Client: The target is a GIY-YIG domain-containing protein from a Candidatus Rokubacteria bacterium.

Target sequence: MVPWANPTSYTFSRASVLLNAPERSGVYVLHSKTTWVYIGEGENIREQLLQHLDGPNACISVIPDLTFSYELIPSPRRAWRQDELVSGLRPICNPWGR

Starting antibody Fv: VH: EVKLEESGGGLVQPGGSMKLSCAASGFKIGPKLYDWVRQSPEKGLEWVAEIMSLGSIIAIHYAESVKGRFTVSRDDSKSSVYLQMNSLRAEDTGIYYCSGGEYDYWGQGTLVTVSA VL: QVVLTQSPGIMSASPGEKVTITCSASSSSDYVYWFQQKPGTSPKLWIYSLSNLASGVPARFRGSGSGTSYSLTISRMEAEDAATYYCQQLEDDIYTFGGGTKLEIK

This is the structural model for those sequences.
């Protein structure tokens, strides 16, 4: 398995995202108590997390009590890291297969 | 148990060639990112190369000190990464580590000695 | 061409002392790692993303920094913390390690 088990994590709320999520390039993960929910990447982790709080992804929006974590990683490794983590953890709200 | 294991090190003369292997085992889906990192008493840890793959797309970068002499490659069907080292120099002597993910996994290392 | 300077190169600390190891870069980057290595073993990822502890790292460790200056701090030295610590920075596709700090127990 990919070794993102038990990293530093934060409540997935607007106040917590504004306080704890950096305005930096990287990969982020949304977790529930029992599962990996979503793994994304972007040039600004905070902006990406705020967009998810606004609710455009129906799969994420219906899951209560989420937490988030992140890794600071620049392009181009960022995209490969996100794909690596999605492949290993299989979060329930990421696309898997086509 | 997930594991990375380097092999292929040994003694080689200056100007010679050597190929190192890194085998990944125990992964459900193996790392997409690998780095080669070497270590010597004189220089400590030194990054050598990275290889990243997604399907048929491969991105590769090398440290300036090894460009043109070293070639990294991977064979996902064998869960393996390789480092082909040509035109070896004394300063290439060291323990060569394979690292997977974002430095999440490390092999035990394989010793390369470049000596006349 | 990035240079990372670690300070000090060698240090000793008694059990319970606070330890600070610094890493100074010639160029700014947010992409900083710390590694722990004990003799005869491979390096281990210790701190990633400036301040995040890798899995299994004791809570007495802390990473911090900004711009060109980074620190690894141990709030209370333990015997098992004796090791060599390396910082690493990624800037412009170049991965650079610091020279290492050997931390010994007194």
């Amino acid at each position: 398995m990919v070794p993102w088990a038990n990293p530093t994590s934060y409540t997935f709320s607007r106040a917590s995202v504004l306080l704890n999520a950096p305005e930096r390039s990287g990969v982020y993960v949304l977790h529930s108590k029992t599962t990996w929910v979503y793994i994304g990447e972007g040039e600004n982790i905070r902006e990406q997390l705020l967009q998810h709080l606004d609710g455009p992804n129906a799969c994420i929006s219906v899951i209560p009590d989420l937490t988030f974590s992140y890794e600071l990683i620049p392009s181009p490794r960022r995209a490969w890291r996100q794909d690596e983590l999605v492949s290993g953890l299989r979060p329930i709200c990421n696309p898997w297969g086509r | 148990e997930v594991k990375l294991e380097e092999s292929g090190g040994g003694l080689v003369q200056p100007g010679g060639s050597m190929k190192l292997s890194c085998a990944a085992s125990g992964f459900k889906i193996g790392p997409k990112l690998y780095d080669w990192v070497r270590q010597s008493p004189e220089k400590g840890l030194e990054w050598v190369a990275e290889i990243m793959s997604l399907g048929s797309i491969i991105a590769i970068h090398y440290a300036e000190s090894v460009k043109g002499r070293f070639t990294v490659s991977r064979d996902d069907s064998k869960s393996s990464v390789y480092l082909q080292m040509n035109s070896l120099r004394a300063e290439d002597t060291g323990i060569y580590y394979c690292s997977g993910g974002e430095y999440d996994y490390w092999g035990q290392g394989t010793l390369v000695t470049v000596s006349a | 061409q990035v240079v990372l300077t670690q300070s000090p190169g060698i240090m000793s600390a008694s059990p319970g002392e606070k330890v600070t190891i610094t890493c100074s870069a010639s160029s700014s980057s947010d992409y900083v790692y710390w590694f722990q290595q004990k003799p005869g073993t491979s390096p281990k990822l210790w701190i990633y993303s400036l301040s995040n502890l890798a899995s299994g790292v004791p809570a007495r460790f802390r990473g911090s920094g900004s711009g060109t200056s980074y620190s690894l701090t141990i709030s209370r030295m333990e015997a098992e913390d004796a090791a060599t610590y390396y910082c690493q920075q990624l800037e412009d596709d170049i991965y650079t390690f610091g020279g290492g700090t050997k931390l010994e127990i007194k």

Consultant: Every structure and effect on binding described here comes from computer prediction, not laboratory measurement.

Client: Numbering sequentially along the heavy (H:) and light (L:) chains, what about H:Leu33 to Val with H:Tyr105 to Phe?

Consultant: The leucine rests against target Arg77 and Trp80, while the tyrosine grazes target Met1 and Val2. Predicted binding is reduced, and no reliable pose emerges. Valine may be too short, though either mutation could be responsible.

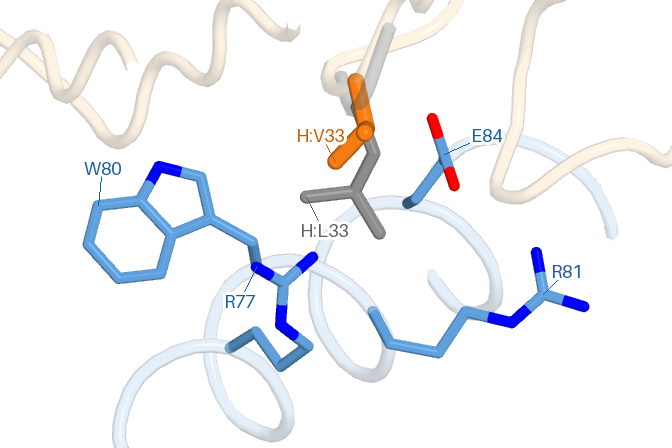
H:Leu33 to Val near target Arg77 and Trp80, with the old side chain gray, the new one orange and target residues blue. Dashes in these pictures mark polar contacts in a single prediction; only those that persist from model to model count as bonds in the text.

Client: What about H:Ile29 to Arg with L:Asn52 to Ile?

Consultant: Neither original residue touches the target consistently. This variant is a better predicted binder and becomes the best design so far. H:Arg29 still finds no lasting partner, but L:Ile52 settles against target Ala5, Asn6 and Glu71. That added nonpolar surface plausibly helps, although the mutations are not separated.

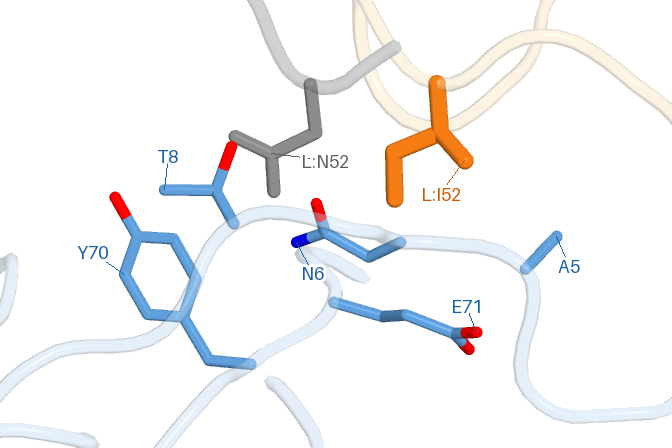
L:Asn52 to Ile near target Ala5, Asn6 and Glu71.

Client: And L:Asp30 to Gly with L:Tyr48 to Asn?

Consultant: The aspartate forms a salt bridge with target Arg24; the tyrosine contacts target Ala5 and hydrogen-bonds to Glu71. Predicted binding is essentially unchanged, so neither mutation is kept. L:Gly30 hydrogen-bonds to Arg24 through its backbone, and L:Asn48 only brushes Ala5. New contacts, including L:Tyr31 with target Arg24, may offset the losses.

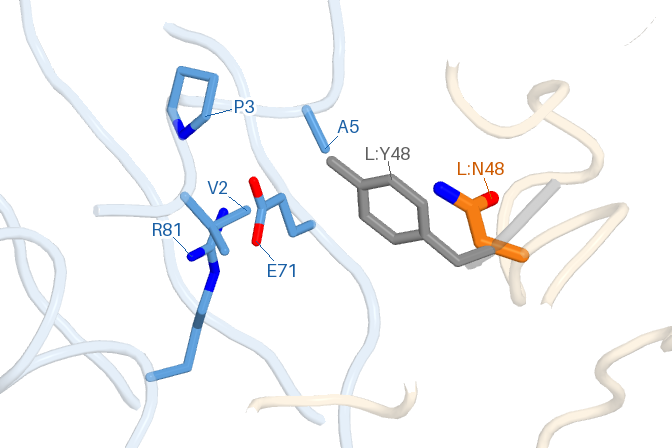
L:Tyr48 to Asn near target Ala5 and Glu71.

Client: How does H:Lys32 to Asp fare alongside L:Tyr31 to Leu?

Consultant: The lysine pairs with target Asp83, and the tyrosine lies along target Leu72, Ile73 and Pro74. The variant is far inferior by the score, with no dependable placement. Aspartate could repel Asp83, while leucine lacks the broad aromatic face; both may matter.

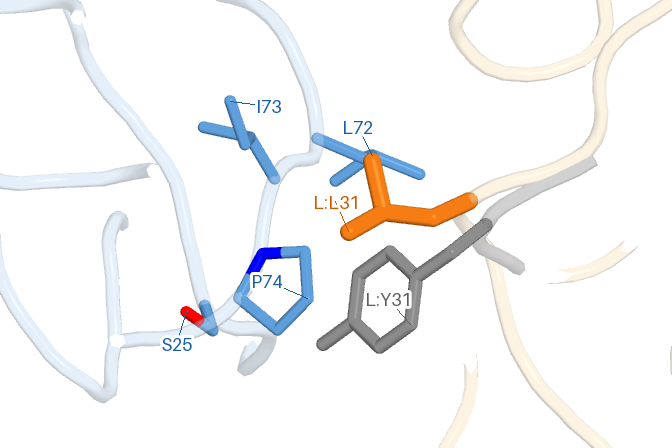
L:Tyr31 to Leu, laid onto the earlier design's pose, near target Leu72, Ile73 and Pro74.

Client: What happens with H:Leu54 to Thr and L:Ser49 to Ala?

Consultant: The leucine touches target Ala79 and Asp83, and the serine hydrogen-bonds to target Leu72's backbone. Predicted binding is sharply reduced. H:Thr54 meets Ala79 and Trp80, H:Met52 loses Trp80, and L:Ala49 scarcely reaches Leu72. Alanine has no hydroxyl for that bond, a possible cause.

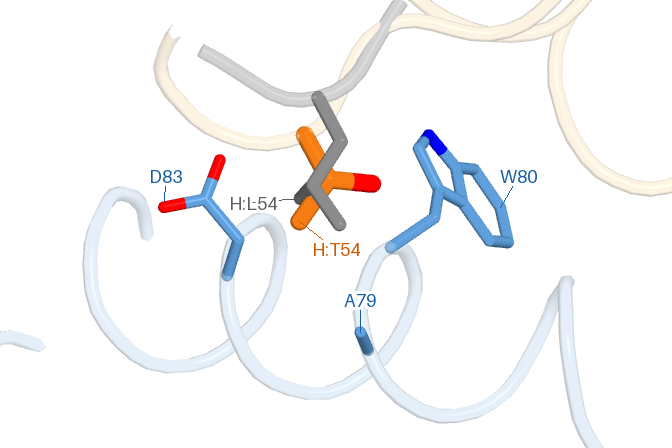
H:Leu54 to Thr near target Ala79, Trp80 and Asp83.

Client: And L:Tyr31 to Trp with L:Ile52 to Thr?

Consultant: The tyrosine covers target Leu72 through Pro74; the isoleucine meets target Ala5, Asn6 and Glu71. This is a much poorer predicted binder, whose position is uncertain. Tryptophan may fit badly despite being aromatic, or threonine may offer too little nonpolar surface.

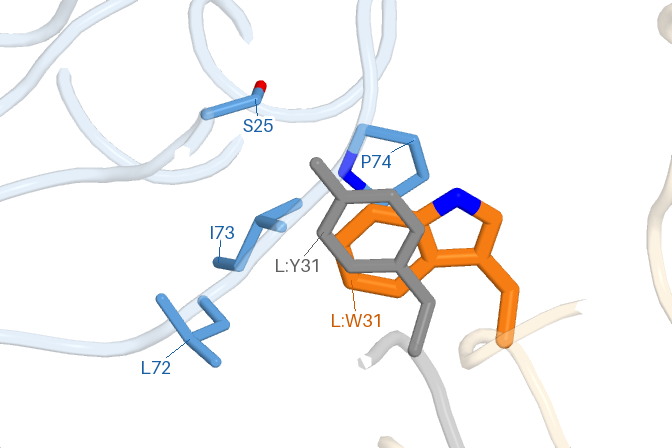
L:Tyr31 to Trp near target Leu72, Ile73 and Pro74.

Client: What about H:Leu54 to Trp with L:Ile52 to Lys?

Consultant: The leucine sits by target Ala79 and Asp83, the isoleucine by target Ala5, Asn6 and Glu71. By the score the variant is far inferior, and no trustworthy complex forms. Tryptophan might crowd the target helix, and lysine might suit its patch poorly despite nearby Glu71.

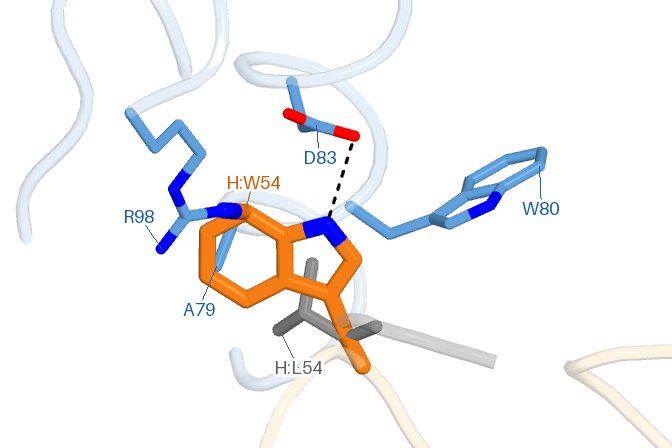
H:Leu54 to Trp near target Ala79, Trp80 and Asp83.

Client: How about H:Lys32 to Tyr with L:Asp30 to Ser?

Consultant: These form salt bridges with target Asp83 and Arg24, respectively. Predicted binding is greatly reduced, leaving the pose unresolved. Since glycine at L:30 is tolerated in another pairing, I suspect the lost lysine more.

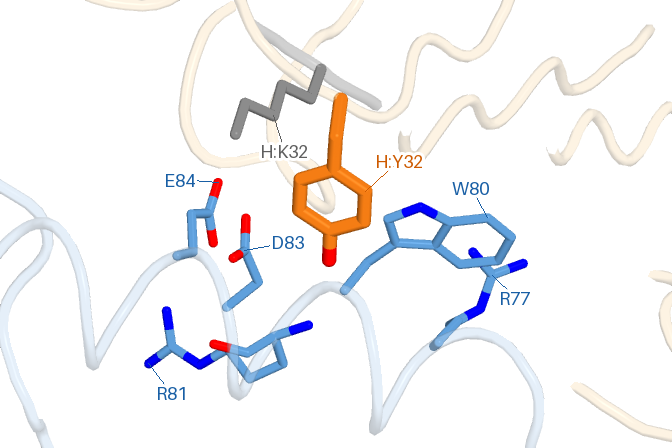
H:Lys32 to Tyr near target Trp80 and Asp83.

Client: And H:Met52 to Glu with H:Tyr103 to Phe?

Consultant: The methionine nestles against target Pro76, Arg77 and Trp80; the tyrosine only skims Arg77. The result is a far poorer predicted binder with no convincing pose. Burying a charge in methionine's place could be costly, though the missing tyrosine hydroxyl may contribute.

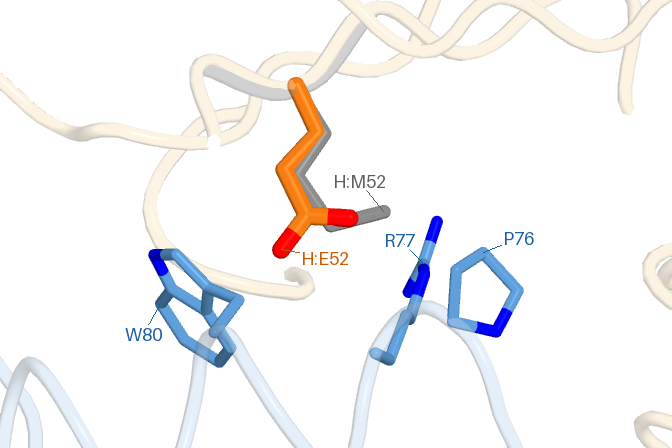
H:Met52 to Glu, laid onto the earlier design's pose, near target Pro76, Arg77 and Trp80.

Client: What about H:Glu102 to Leu with L:Leu90 to Asp?

Consultant: The glutamate, initially paired with target Arg77, now lies against Trp80; the leucine touches target Pro74. Predicted binding is greatly improved, making this the best design so far. H:Leu102 contacts Arg77 and Trp80, and L:Asp90 still meets Pro74. H:Tyr103 gains a hydrogen bond to Arg77 as L:Tyr95 loses one. Leucine probably suits tryptophan's ring better than a carboxylate does, but neither mutation is isolated.

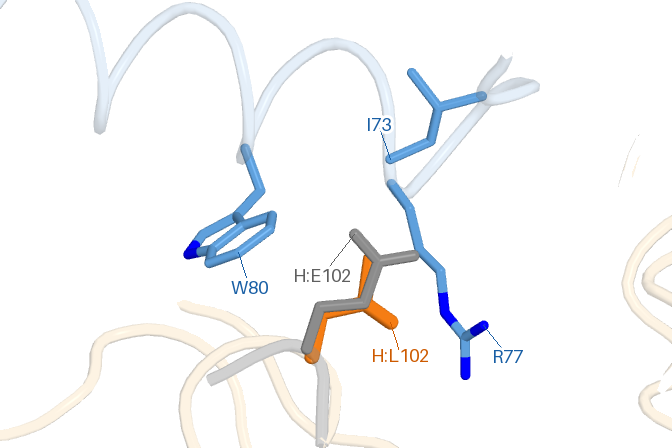
H:Glu102 to Leu near target Ile73, Arg77 and Trp80.

Client: And H:Leu54 to Thr, this time with H:Ser56 to Gly?

Consultant: The leucine now touches target Ala79 and Trp80; the serine has no regular partner. This variant is superior by the score and becomes the best design so far. Threonine keeps those contacts, glycine adds none, and L:Tyr48 gains target Ala5. Glycine might ease the loop's shape, but the contacts offer little explanation. Threonine's earlier setback may therefore reflect L:Ser49 to Ala, although the background differs too.

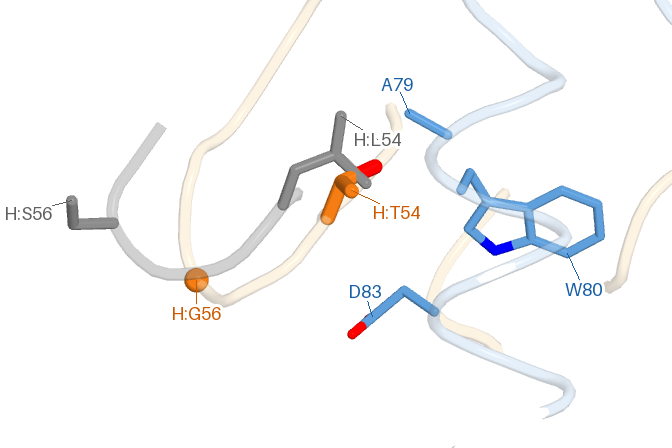
H:Leu54 to Thr and H:Ser56 to Gly, with target Ala79, Trp80 and Asp83.

Client: How does H:Leu33 to Ile do with L:Ser55 to Gln?

Consultant: The leucine contacts target Trp80, and the serine grazes target Val2 and Ala5. Predicted binding is about unchanged, so neither is carried forward. H:Ile33 preserves the Trp80 contact, while L:Gln55 has no stable partner. Similar nonpolar bulk seems sufficient at H:33.

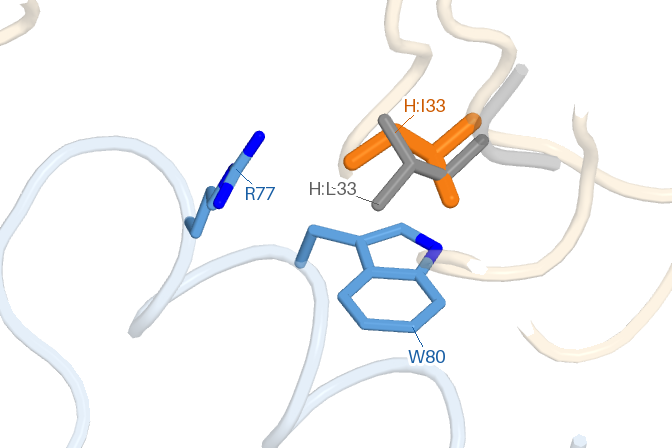
H:Leu33 to Ile near target Arg77 and Trp80.

Client: What about H:Tyr103 to Leu with L:Tyr48 to Phe?

Consultant: H:Tyr103 lies against target Arg77 and hydrogen-bonds to it. L:Tyr48 touches target Met1 and Ala5 and hydrogen-bonds to Glu71. Predicted binding is strongly reduced. H:Leu103 hardly reaches Arg77, and L:Phe48 retains only Ala5. Both hydrogen bonds vanish; the earlier tolerance of asparagine at L:48 points tentatively toward H:103.

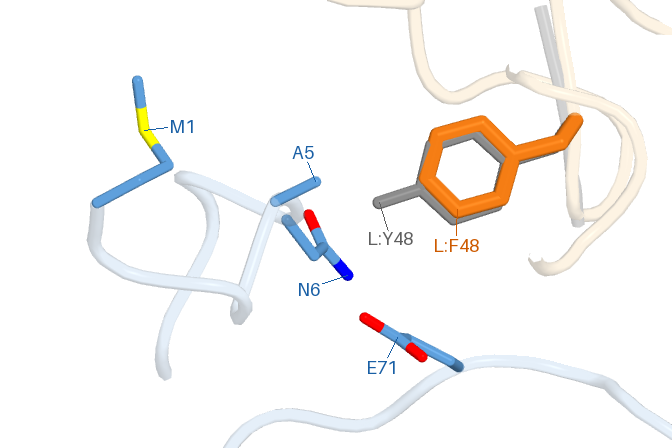
L:Tyr48 to Phe near target Met1, Ala5 and Glu71.

Client: And H:Glu50 to Tyr with L:Leu53 to Trp?

Consultant: The glutamate forms a salt bridge with target Arg77, and the leucine brushes target Ala5. The variant is inferior by the score. H:Tyr50 touches Arg77 without pairing its charge, and H:Tyr103 loses its hydrogen bond there. L:Trp53 reaches target Pro7, apparently too little to compensate.

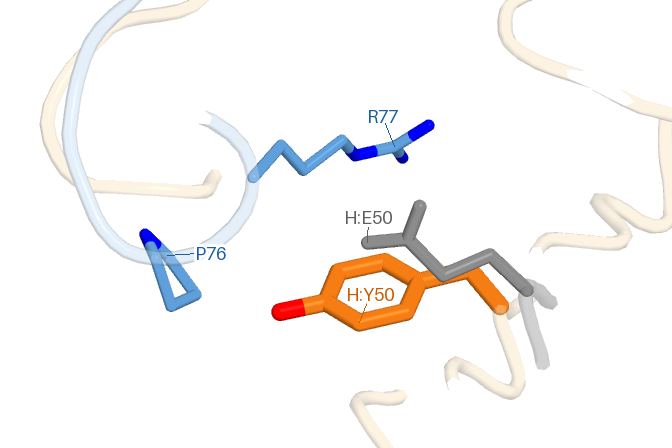
H:Glu50 to Tyr near target Pro76 and Arg77.

Client: What about H:Thr54 to Glu with L:Tyr31 to Arg?

Consultant: The threonine contacts target Ala79 and Trp80. The tyrosine covers target Leu72 through Pro74 and hydrogen-bonds to Ser25's backbone. This is a much poorer predicted binder, lacking a credible pose. Glutamate could repel target Asp83, and arginine may substitute poorly for the ring.

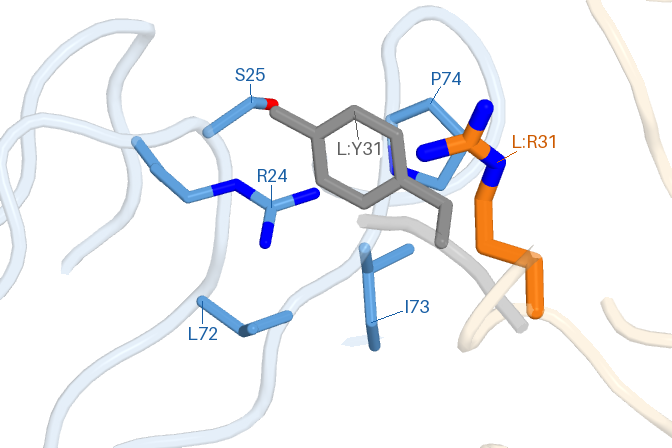
L:Tyr31 to Arg near target Ser25, Leu72, Ile73 and Pro74.

Client: Which design is best overall?

Consultant: The one carrying H:Ile29 to Arg, H:Leu54 to Thr, H:Ser56 to Gly, H:Glu102 to Leu, L:Asn52 to Ile and L:Leu90 to Asp. It is a far better predicted binder than the start, with a confidently modelled interface.

Its sequence: VH: EVKLEESGGGLVQPGGSMKLSCAASGFKRGPKLYDWVRQSPEKGLEWVAEIMSTGGIIAIHYAESVKGRFTVSRDDSKSSVYLQMNSLRAEDTGIYYCSGGLYDYWGQGTLVTVSA VL: QVVLTQSPGIMSASPGEKVTITCSASSSSDYVYWFQQKPGTSPKLWIYSLSILASGVPARFRGSGSGTSYSLTISRMEAEDAATYYCQQDEDDIYTFGGGTKLEIK

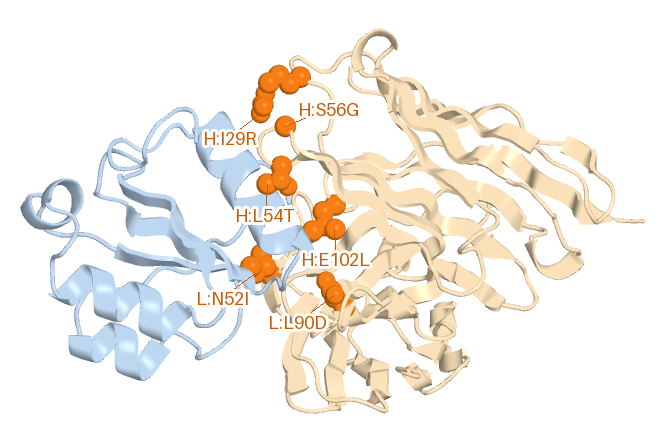
The whole final complex, with the target pale blue, the binder pale orange and side chains differing from the start as orange spheres.

Client: What does this target want from a binder?

Consultant: The predictions favor surrounding target Arg77 with acidic H:Asp35 and H:Glu50 and hydrogen-bonding H:Tyr103, while H:Lys32 pairs with target Asp83. Around target Pro76 and Trp80, they favor nonpolar side chains: methionine at H:52, leucine or isoleucine at H:33, and leucine at H:102, with compact threonine nearby at H:54.

On the light chain, they favor L:Tyr31 along target Leu72 through Pro74, the L:Ser49 hydroxyl at Leu72's backbone, and L:Ile52 beside target Ala5, Asn6 and Glu71. The salt bridge to target Arg24 looks more negotiable.

They discourage replacing L:Tyr31, H:Lys32 or H:Tyr103, putting acid at H:52 or H:54, and putting tryptophan at H:54. Because every variant pairs mutations, these individual preferences remain inferences.